# Antibody Fv design against a Bacteroidota DUF2007 domain-containing protein

Target (residues unprefixed): MNNNEDIVVAKVYDDIGAATSAKEKLEEAGIKAIVDDMNVAGMTPLAGIEIRVFAHDLDATTRILEEI

Starting Fv (heavy chain H:, light chain L:, each numbered sequentially): VH: EVQLVESGGGLVQPGGSLRLSCAASGYTFSSYAIHWVRQAPGKGLEWIGGINPYSGRTIFSPKFKGRFTISADTSKNTAYLQMNSLRAEDTAVYYCARQDGVHDFDYWGQGTLVTVSS VL: DIQMTQSPSSLSASVGDRVTITCRASSSSDFSEFHWYQQKPGKAPKLLIYSNRRLQSGVPSRFSGSRSGTDFTLTISSLQPEDFATYYCQQGDYERKVSTFGQGTKVEIK

Co-folded model of the target and the binder:
Amino acid sequence: MNNNEDIVVAKVYDDIGAATSAKEKLEEAGIKAIVDDMNVAGMTPLAGIEIRVFAHDLDATTRILEEI
Amino acid sequence: EVQLVESGGGLVQPGGSLRLSCAASGYTFSSYAIHWVRQAPGKGLEWIGGINPYSGRTIFSPKFKGRFTISADTSKNTAYLQMNSLRAEDTAVYYCARQDGVHDFDYWGQGTLVTVSS
Amino acid sequence: DIQMTQSPSSLSASVGDRVTITCRASSSSDFSEFHWYQQKPGKAPKLLIYSNRRLQSGVPSRFSGSRSGTDFTLTISSLQPEDFATYYCQQGDYERKVSTFGQGTKVEIK
Repeated sequence: MNNNEDIVVAKVYDDIGAATSAKEKLEEAGIKAIVDDMNVAGMTPLAGIEIRVFAHDLDATTRILEEI
Repeated sequence: EVQLVESGGGLVQPGGSLRLSCAASGYTFSSYAIHWVRQAPGKGLEWIGGINPYSGRTIFSPKFKGRFTISADTSKNTAYLQMNSLRAEDTAVYYCARQDGVHDFDYWGQGTLVTVSS
Repeated sequence: DIQMTQSPSSLSASVGDRVTITCRASSSSDFSEFHWYQQKPGKAPKLLIYSNRRLQSGVPSRFSGSRSGTDFTLTISSLQPEDFATYYCQQGDYERKVSTFGQGTKVEIK
């Protein structure tokens, strides 16, 4: 059972500039987000830069990041 | 089976330098951050810092910034801790640990002892 | 500078007792998580609880964790002989990019 305050991975990038731009766009939409470049557990071997959000923001985050 | 093996510990004089190695096997090395954690005799755990082996990016406890550096060689599946300007209070067992996702350390090596003494 | 304070520093308990260990952080960011580790003499630490409450694979269900703000609790519902060890809490802070351990709680047989 996920709590709304759980921290989840919303998207993985291979470029820090792209991840930073995505974070800025989410914050402009009022979504708190963090760029995590230290952890890629369970991801592909091309280790990525993660955007993480609270679980309750995941649906909105996914929609915003798909537009860009 | 995931394994981490530290090496390079030993006796060093104050002011000296030492390089520790953390050899990893049993998983995709570049996909997990490696952290260094130390434990002085009879004391608790102390986080030093970590590295993303894919990107080379590091993070450090402010206490160790400037004296210690962390690096990784993906061709050897090995992370390193370079310790400079060593002091007696740096005497400890040094562990490396794998980060699984959320700053939790799911696998640890057995540690290597560093003794800083005149 | 984050301080993690565990209470108590040590305790004595009997097999079958319910044991509670508390960890308090001086601060935490919005993006932070807490973990618990067990360490036996001469061995590396072993992860028990991660992401505030989640039980690590292979860890018995008598172990549980909970978080309320900067307070973080480990409970052992019925202490077993193999549970006599030192326990450490840890905060991982994604915003500050630091990790901090508590000073440890030694659980001894009464």

All structures and binding outcomes here are computer predictions, not measurements.

## The D37–A41 loop and the K32 region

The first mutant, H:A33D+H:N52Y+H:D100Y, was predicted to destabilize the complex severely. H:N52 had hydrogen-bonded to the D37 backbone and rested against M38, while the other two residues only grazed that loop. No reliable docking emerged, so crowding by tyrosine is only a guess.

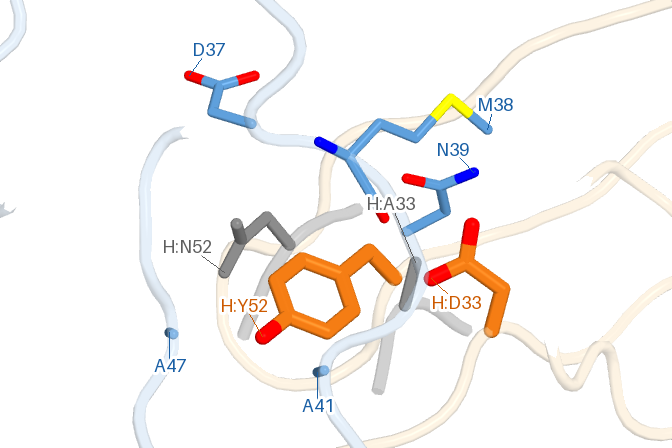
H:N52Y and H:A33D near D37, M38 and N39, with old side chains gray, new ones orange and target residues blue. Throughout, dashed lines are the polar contacts of just the one model drawn; a bond that most other predictions lack is treated as absent in the text.

With H:N52D+L:F31R+L:S32L, computed binding again fell steeply. The mutant could not be placed with confidence. L:F31 had covered I7, K32, A33, I34, V53 and F54, a mostly nonpolar patch that probably suits arginine poorly, though H:N52D also put an acid where D37 had been close.

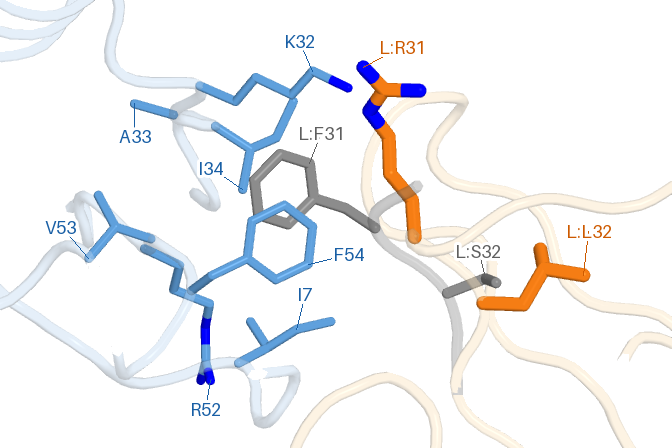
L:F31R and L:S32L, overlaid on the earlier design's pose, beside I7, K32, I34 and F54.

The modelled interaction got weaker with H:R57E+H:D100T+L:D30S. Glutamate replaced the H:R57 salt bridge to D37 with a like-charge approach, and serine gave up the L:D30 bridge to K32. New light-chain contacts with E5 apparently did not compensate.

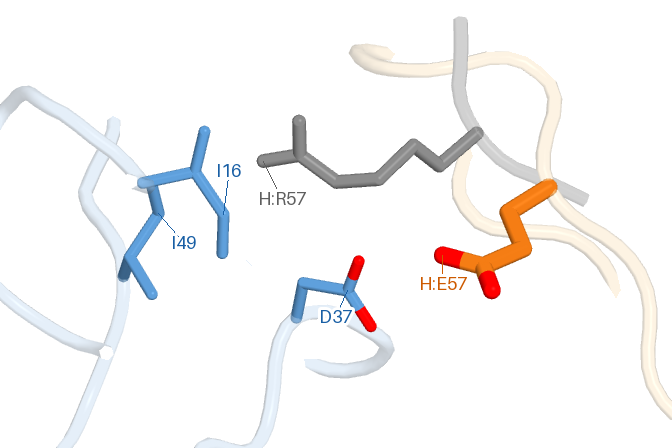
H:R57E with I16, D37 and I49.

H:T58L+L:R54K left computed binding essentially unchanged, and the starting design remained the current lead. Neither side chain at H:58 engaged the target. Lysine at L:54 lost a hydrogen bond to N2 but kept the salt bridge to D6.

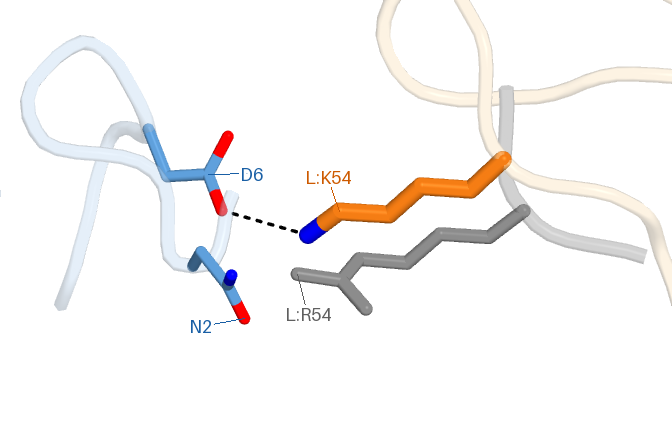
L:R54K beside N2 and D6.

## Around R52 and the N-terminus

H:N52I+H:G101D was predicted to stabilize the complex and became the current lead. Isoleucine dropped the hydrogen bond to D37 but still lay against M38. Where glycine had offered only a backbone bond to N39, H:D101 packed on A41 and formed a salt bridge with R52, despite nearby E50. H:H103 also gained a hydrogen bond to D36. The new charge pair is a plausible cause, but the two changes were not separated.

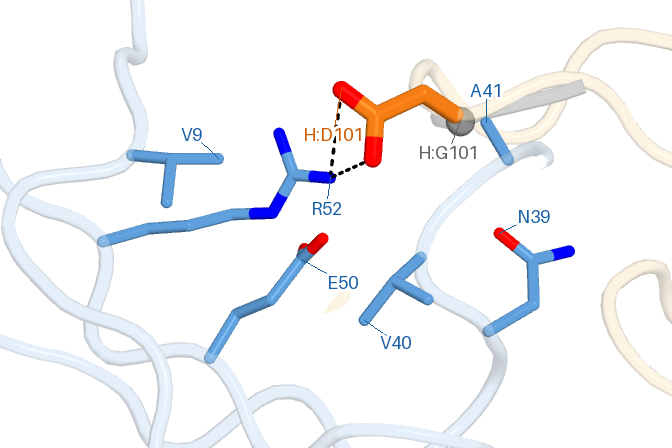
H:G101D among N39, A41, E50 and R52.

Computed binding went down with H:R57A+L:R53Q. Removing these arginines cost the salt bridges to D37 and D6, and glutamine settled against N4 instead of N3. The bridge from H:D101 to R52 also disappeared.

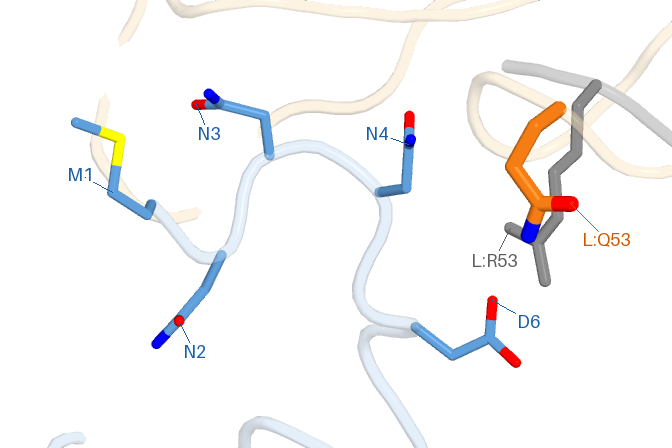
L:R53Q near N3, N4 and D6.

L:F31L+L:R54E+L:K97N made the modelled interaction much weaker. Leucine reached the same residues as L:F31, but L:E54 lost hold of M1, N2 and D6, and L:N97 exchanged a salt bridge to D37 for contact with M38. H:D101 lost its bridge too. Shedding positive charge beside two target aspartates seems the likelier problem.

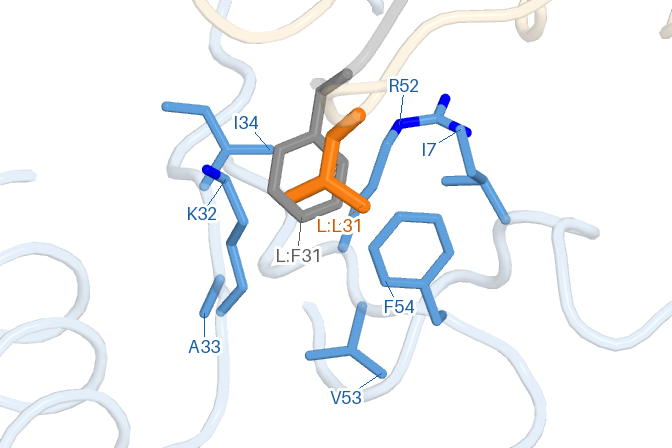
L:F31L against I7, I34, V53 and F54.

The modelled interaction strengthened with L:R54K+L:G92F+L:K97R, which was carried forward. L:R97 preserved the bridge to D37, and H:R57 gained contacts with D37 and M38. Yet L:K54 only brushed D6 and L:F92 made no lasting target contact, so the changed residues' own contacts do not explain the gain.

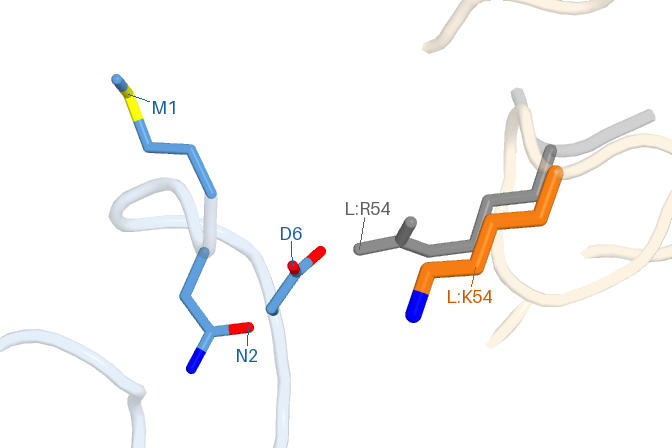
L:R54K with M1, N2 and D6.

## The I7, I34, D36 and R52 surface

For H:T58Y+H:I59Q+L:Y94L, computed binding dropped sharply. L:Y94 had spanned I7, I34, D36 and R52, whereas leucine reached only I34 and D36, and the H:D101 salt bridge was lost. Glutamine also loosened the packing of H:I59 on M38, which H:58 merely skimmed before and after.

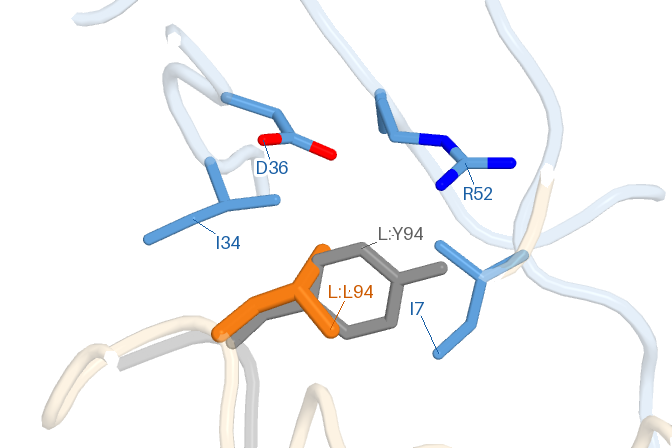
L:Y94L with I7, I34, D36 and R52.

H:R57V+L:Y94I was likewise predicted to destabilize the complex greatly. Valine surrendered the arginine's hold on D37 and M38. Isoleucine, like leucine, missed I7 and R52, and H:D101 again lost its bridge, although L:E33 gained one to R52. The pattern suggests that this surface needs a ring's reach, though both mutants carried other changes.

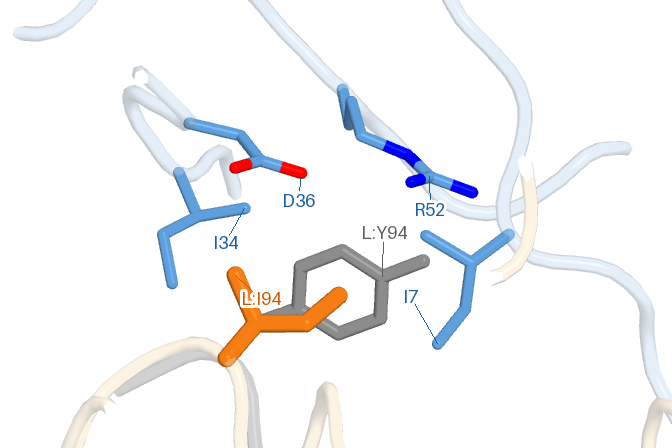
L:Y94I beside I7, I34, D36 and R52.

## The M38–G42 backbone, N3 and D6

Computed binding went up with H:A33T+L:E33V+L:R53Y, making it the current lead. Threonine added a hydrogen bond to the M38 backbone that alanine's methyl could not make, and neighboring H:S31 and H:Y32 engaged A41. L:Y53 traded the salt bridge to D6 for packing and hydrogen bonds with both N3 and D6. L:V33 lost only a faint contact with I7. Either new hydroxyl-bearing side chain could have contributed.

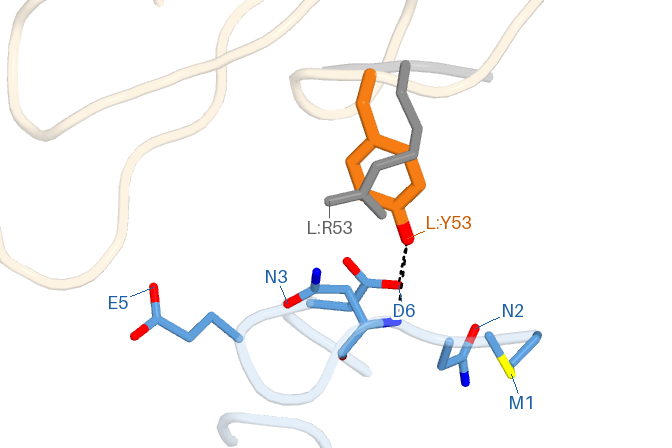
L:R53Y near N3, E5 and D6.

H:S31T+L:D30F+L:Y94F made no appreciable difference to the modelled interaction and was not kept. L:F94 retained all the tyrosine's packing partners, suggesting that the ring matters more than the hydroxyl. L:F30 replaced the salt bridge to K32 with packing on K32 and F54, while H:T31 extended its contacts to G42.

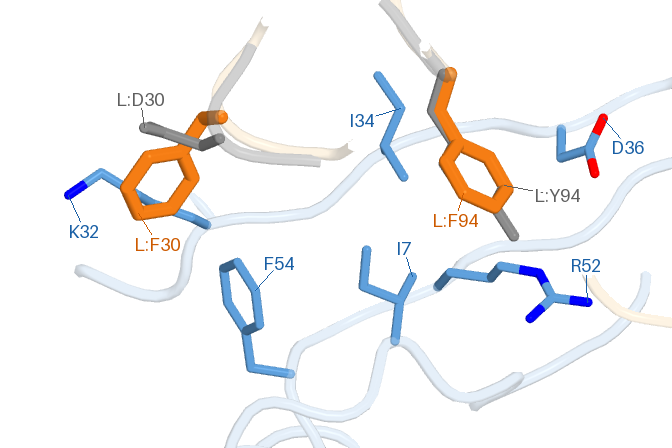
L:Y94F and L:D30F with I7, K32, I34, R52 and F54.

H:Y32W+L:Y53D+L:R97F lowered computed binding. L:D53 lost the contacts with N3 and D6, perhaps through repulsion by D6. L:F97 lay against D36 and M38 but could not pair with the charge of D37. Tryptophan contacted G42 instead of A41, and H:S31 lost its backbone bond to A41.

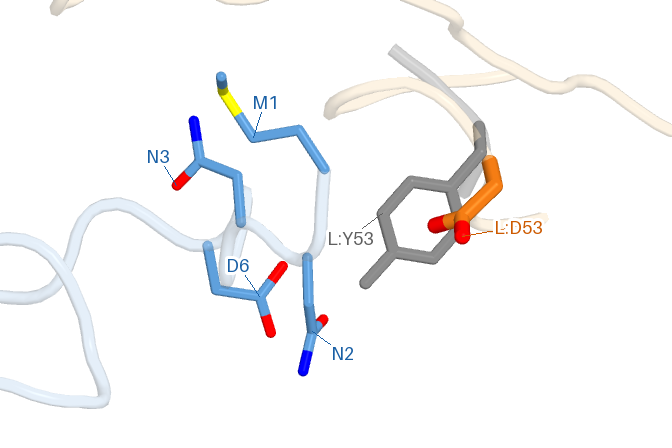
L:Y53D near N3 and D6.

## The M38–V40 segment and the strands beside it

The modelled interaction became far weaker with H:I52K+L:F31L+L:K54R. This time L:L31 kept I7, I34 and F54 but lost K32, A33 and V53. H:K52 still packed on M38 and V40 and added hydrogen bonds, although its charge may be costly in that nonpolar setting, and the heavy chain lost contacts with A41. L:R54 maintained the lysine's bridge to D6.

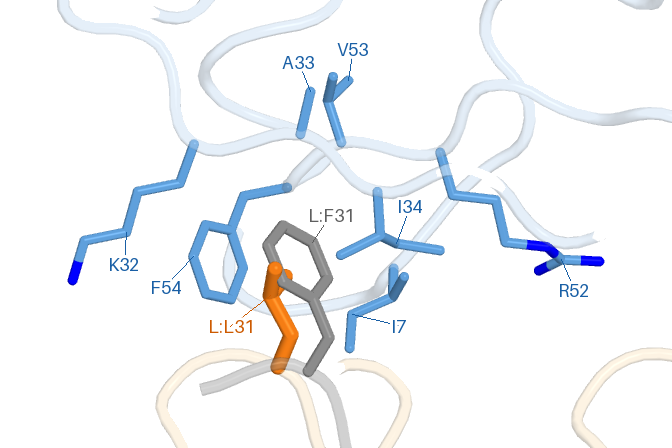
L:F31L with I7, K32, A33, I34, V53 and F54.

A large predicted destabilization followed H:Q99F+H:D101T+L:D30N. Phenylalanine could not reproduce the hydrogen bonds from H:Q99 to the M38 backbone and N39. Threonine engaged N39 but gave up R52, and L:N30 lost the bridge to K32, which L:E95 took over. Since L:D30F had been tolerated, the heavy-chain changes are the stronger suspects.

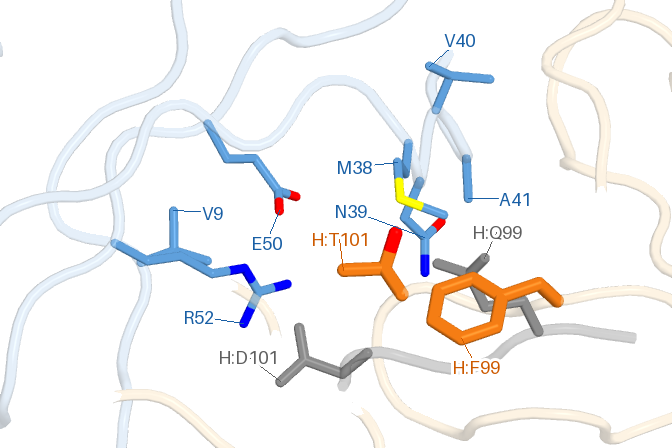
H:D101T and H:Q99F around M38, N39, E50 and R52.

Computed binding declined with H:T33S+H:I52N+L:R97L. Serine kept the hydrogen bond to M38. Asparagine regained its bond to the D37 backbone but lost the packing on V40, and leucine forfeited the L:R97 bridge to D37, although H:R57 formed one. Either loss could account for the decline.

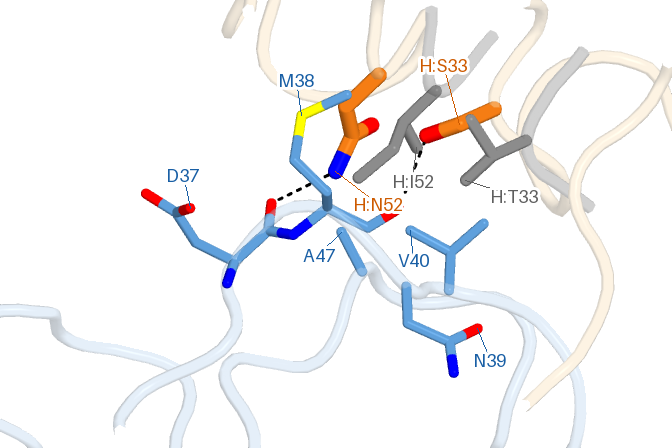
H:I52N and H:T33S beside D37, M38 and V40.

## The whole interface

The best design carried H:A33T+H:N52I+H:G101D and L:E33V+L:R53Y+L:R54K+L:G92F+L:K97R. Its interface was modelled with confidence, and its predicted binding was far stronger than at the start.

Its sequence: VH: EVQLVESGGGLVQPGGSLRLSCAASGYTFSSYTIHWVRQAPGKGLEWIGGIIPYSGRTIFSPKFKGRFTISADTSKNTAYLQMNSLRAEDTAVYYCARQDDVHDFDYWGQGTLVTVSS VL: DIQMTQSPSSLSASVGDRVTITCRASSSSDFSVFHWYQQKPGKAPKLLIYSNYKLQSGVPSRFSGSRSGTDFTLTISSLQPEDFATYYCQQFDYERRVSTFGQGTKVEIK

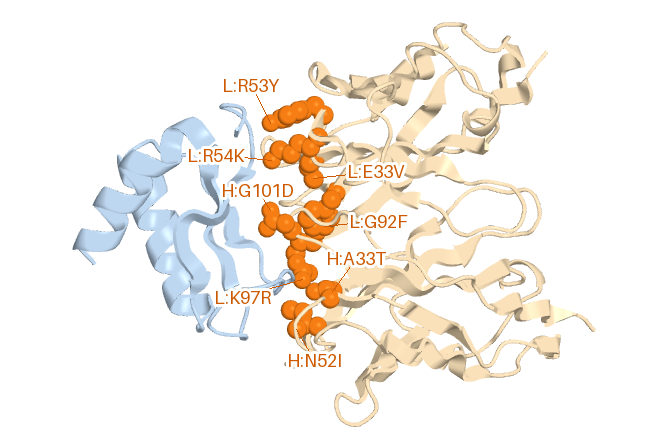
The final complex, with the target pale blue, the binder pale orange and side chains that differ from the start as orange spheres.

Because changes always came in groups, preferences at single positions remain inferences. On the target's strands, the predictions favor aromatic rings: phenylalanine at L:31 over I7, I34, V53 and F54, and tyrosine or phenylalanine at L:94 reaching from I7 to R52. Along the D37–A41 loop, they favor isoleucines at H:52 and H:59 against M38, with a small hydroxyl side chain at H:33 and glutamine at H:99 bonding to its backbone.

Around these, the favored pattern is aspartate at H:101 for R52, arginines at H:57 and L:97 for D37, lysine or arginine at L:54 for D6, and tyrosine at L:53 against N3 and D6. L:30 appears to accept either an acid or a ring beside K32. The predictions argue against acids facing D6 or D37, charged residues at H:52 or L:31, loss of the basic side chains near D37, and aliphatic replacements for the rings at L:31 and L:94.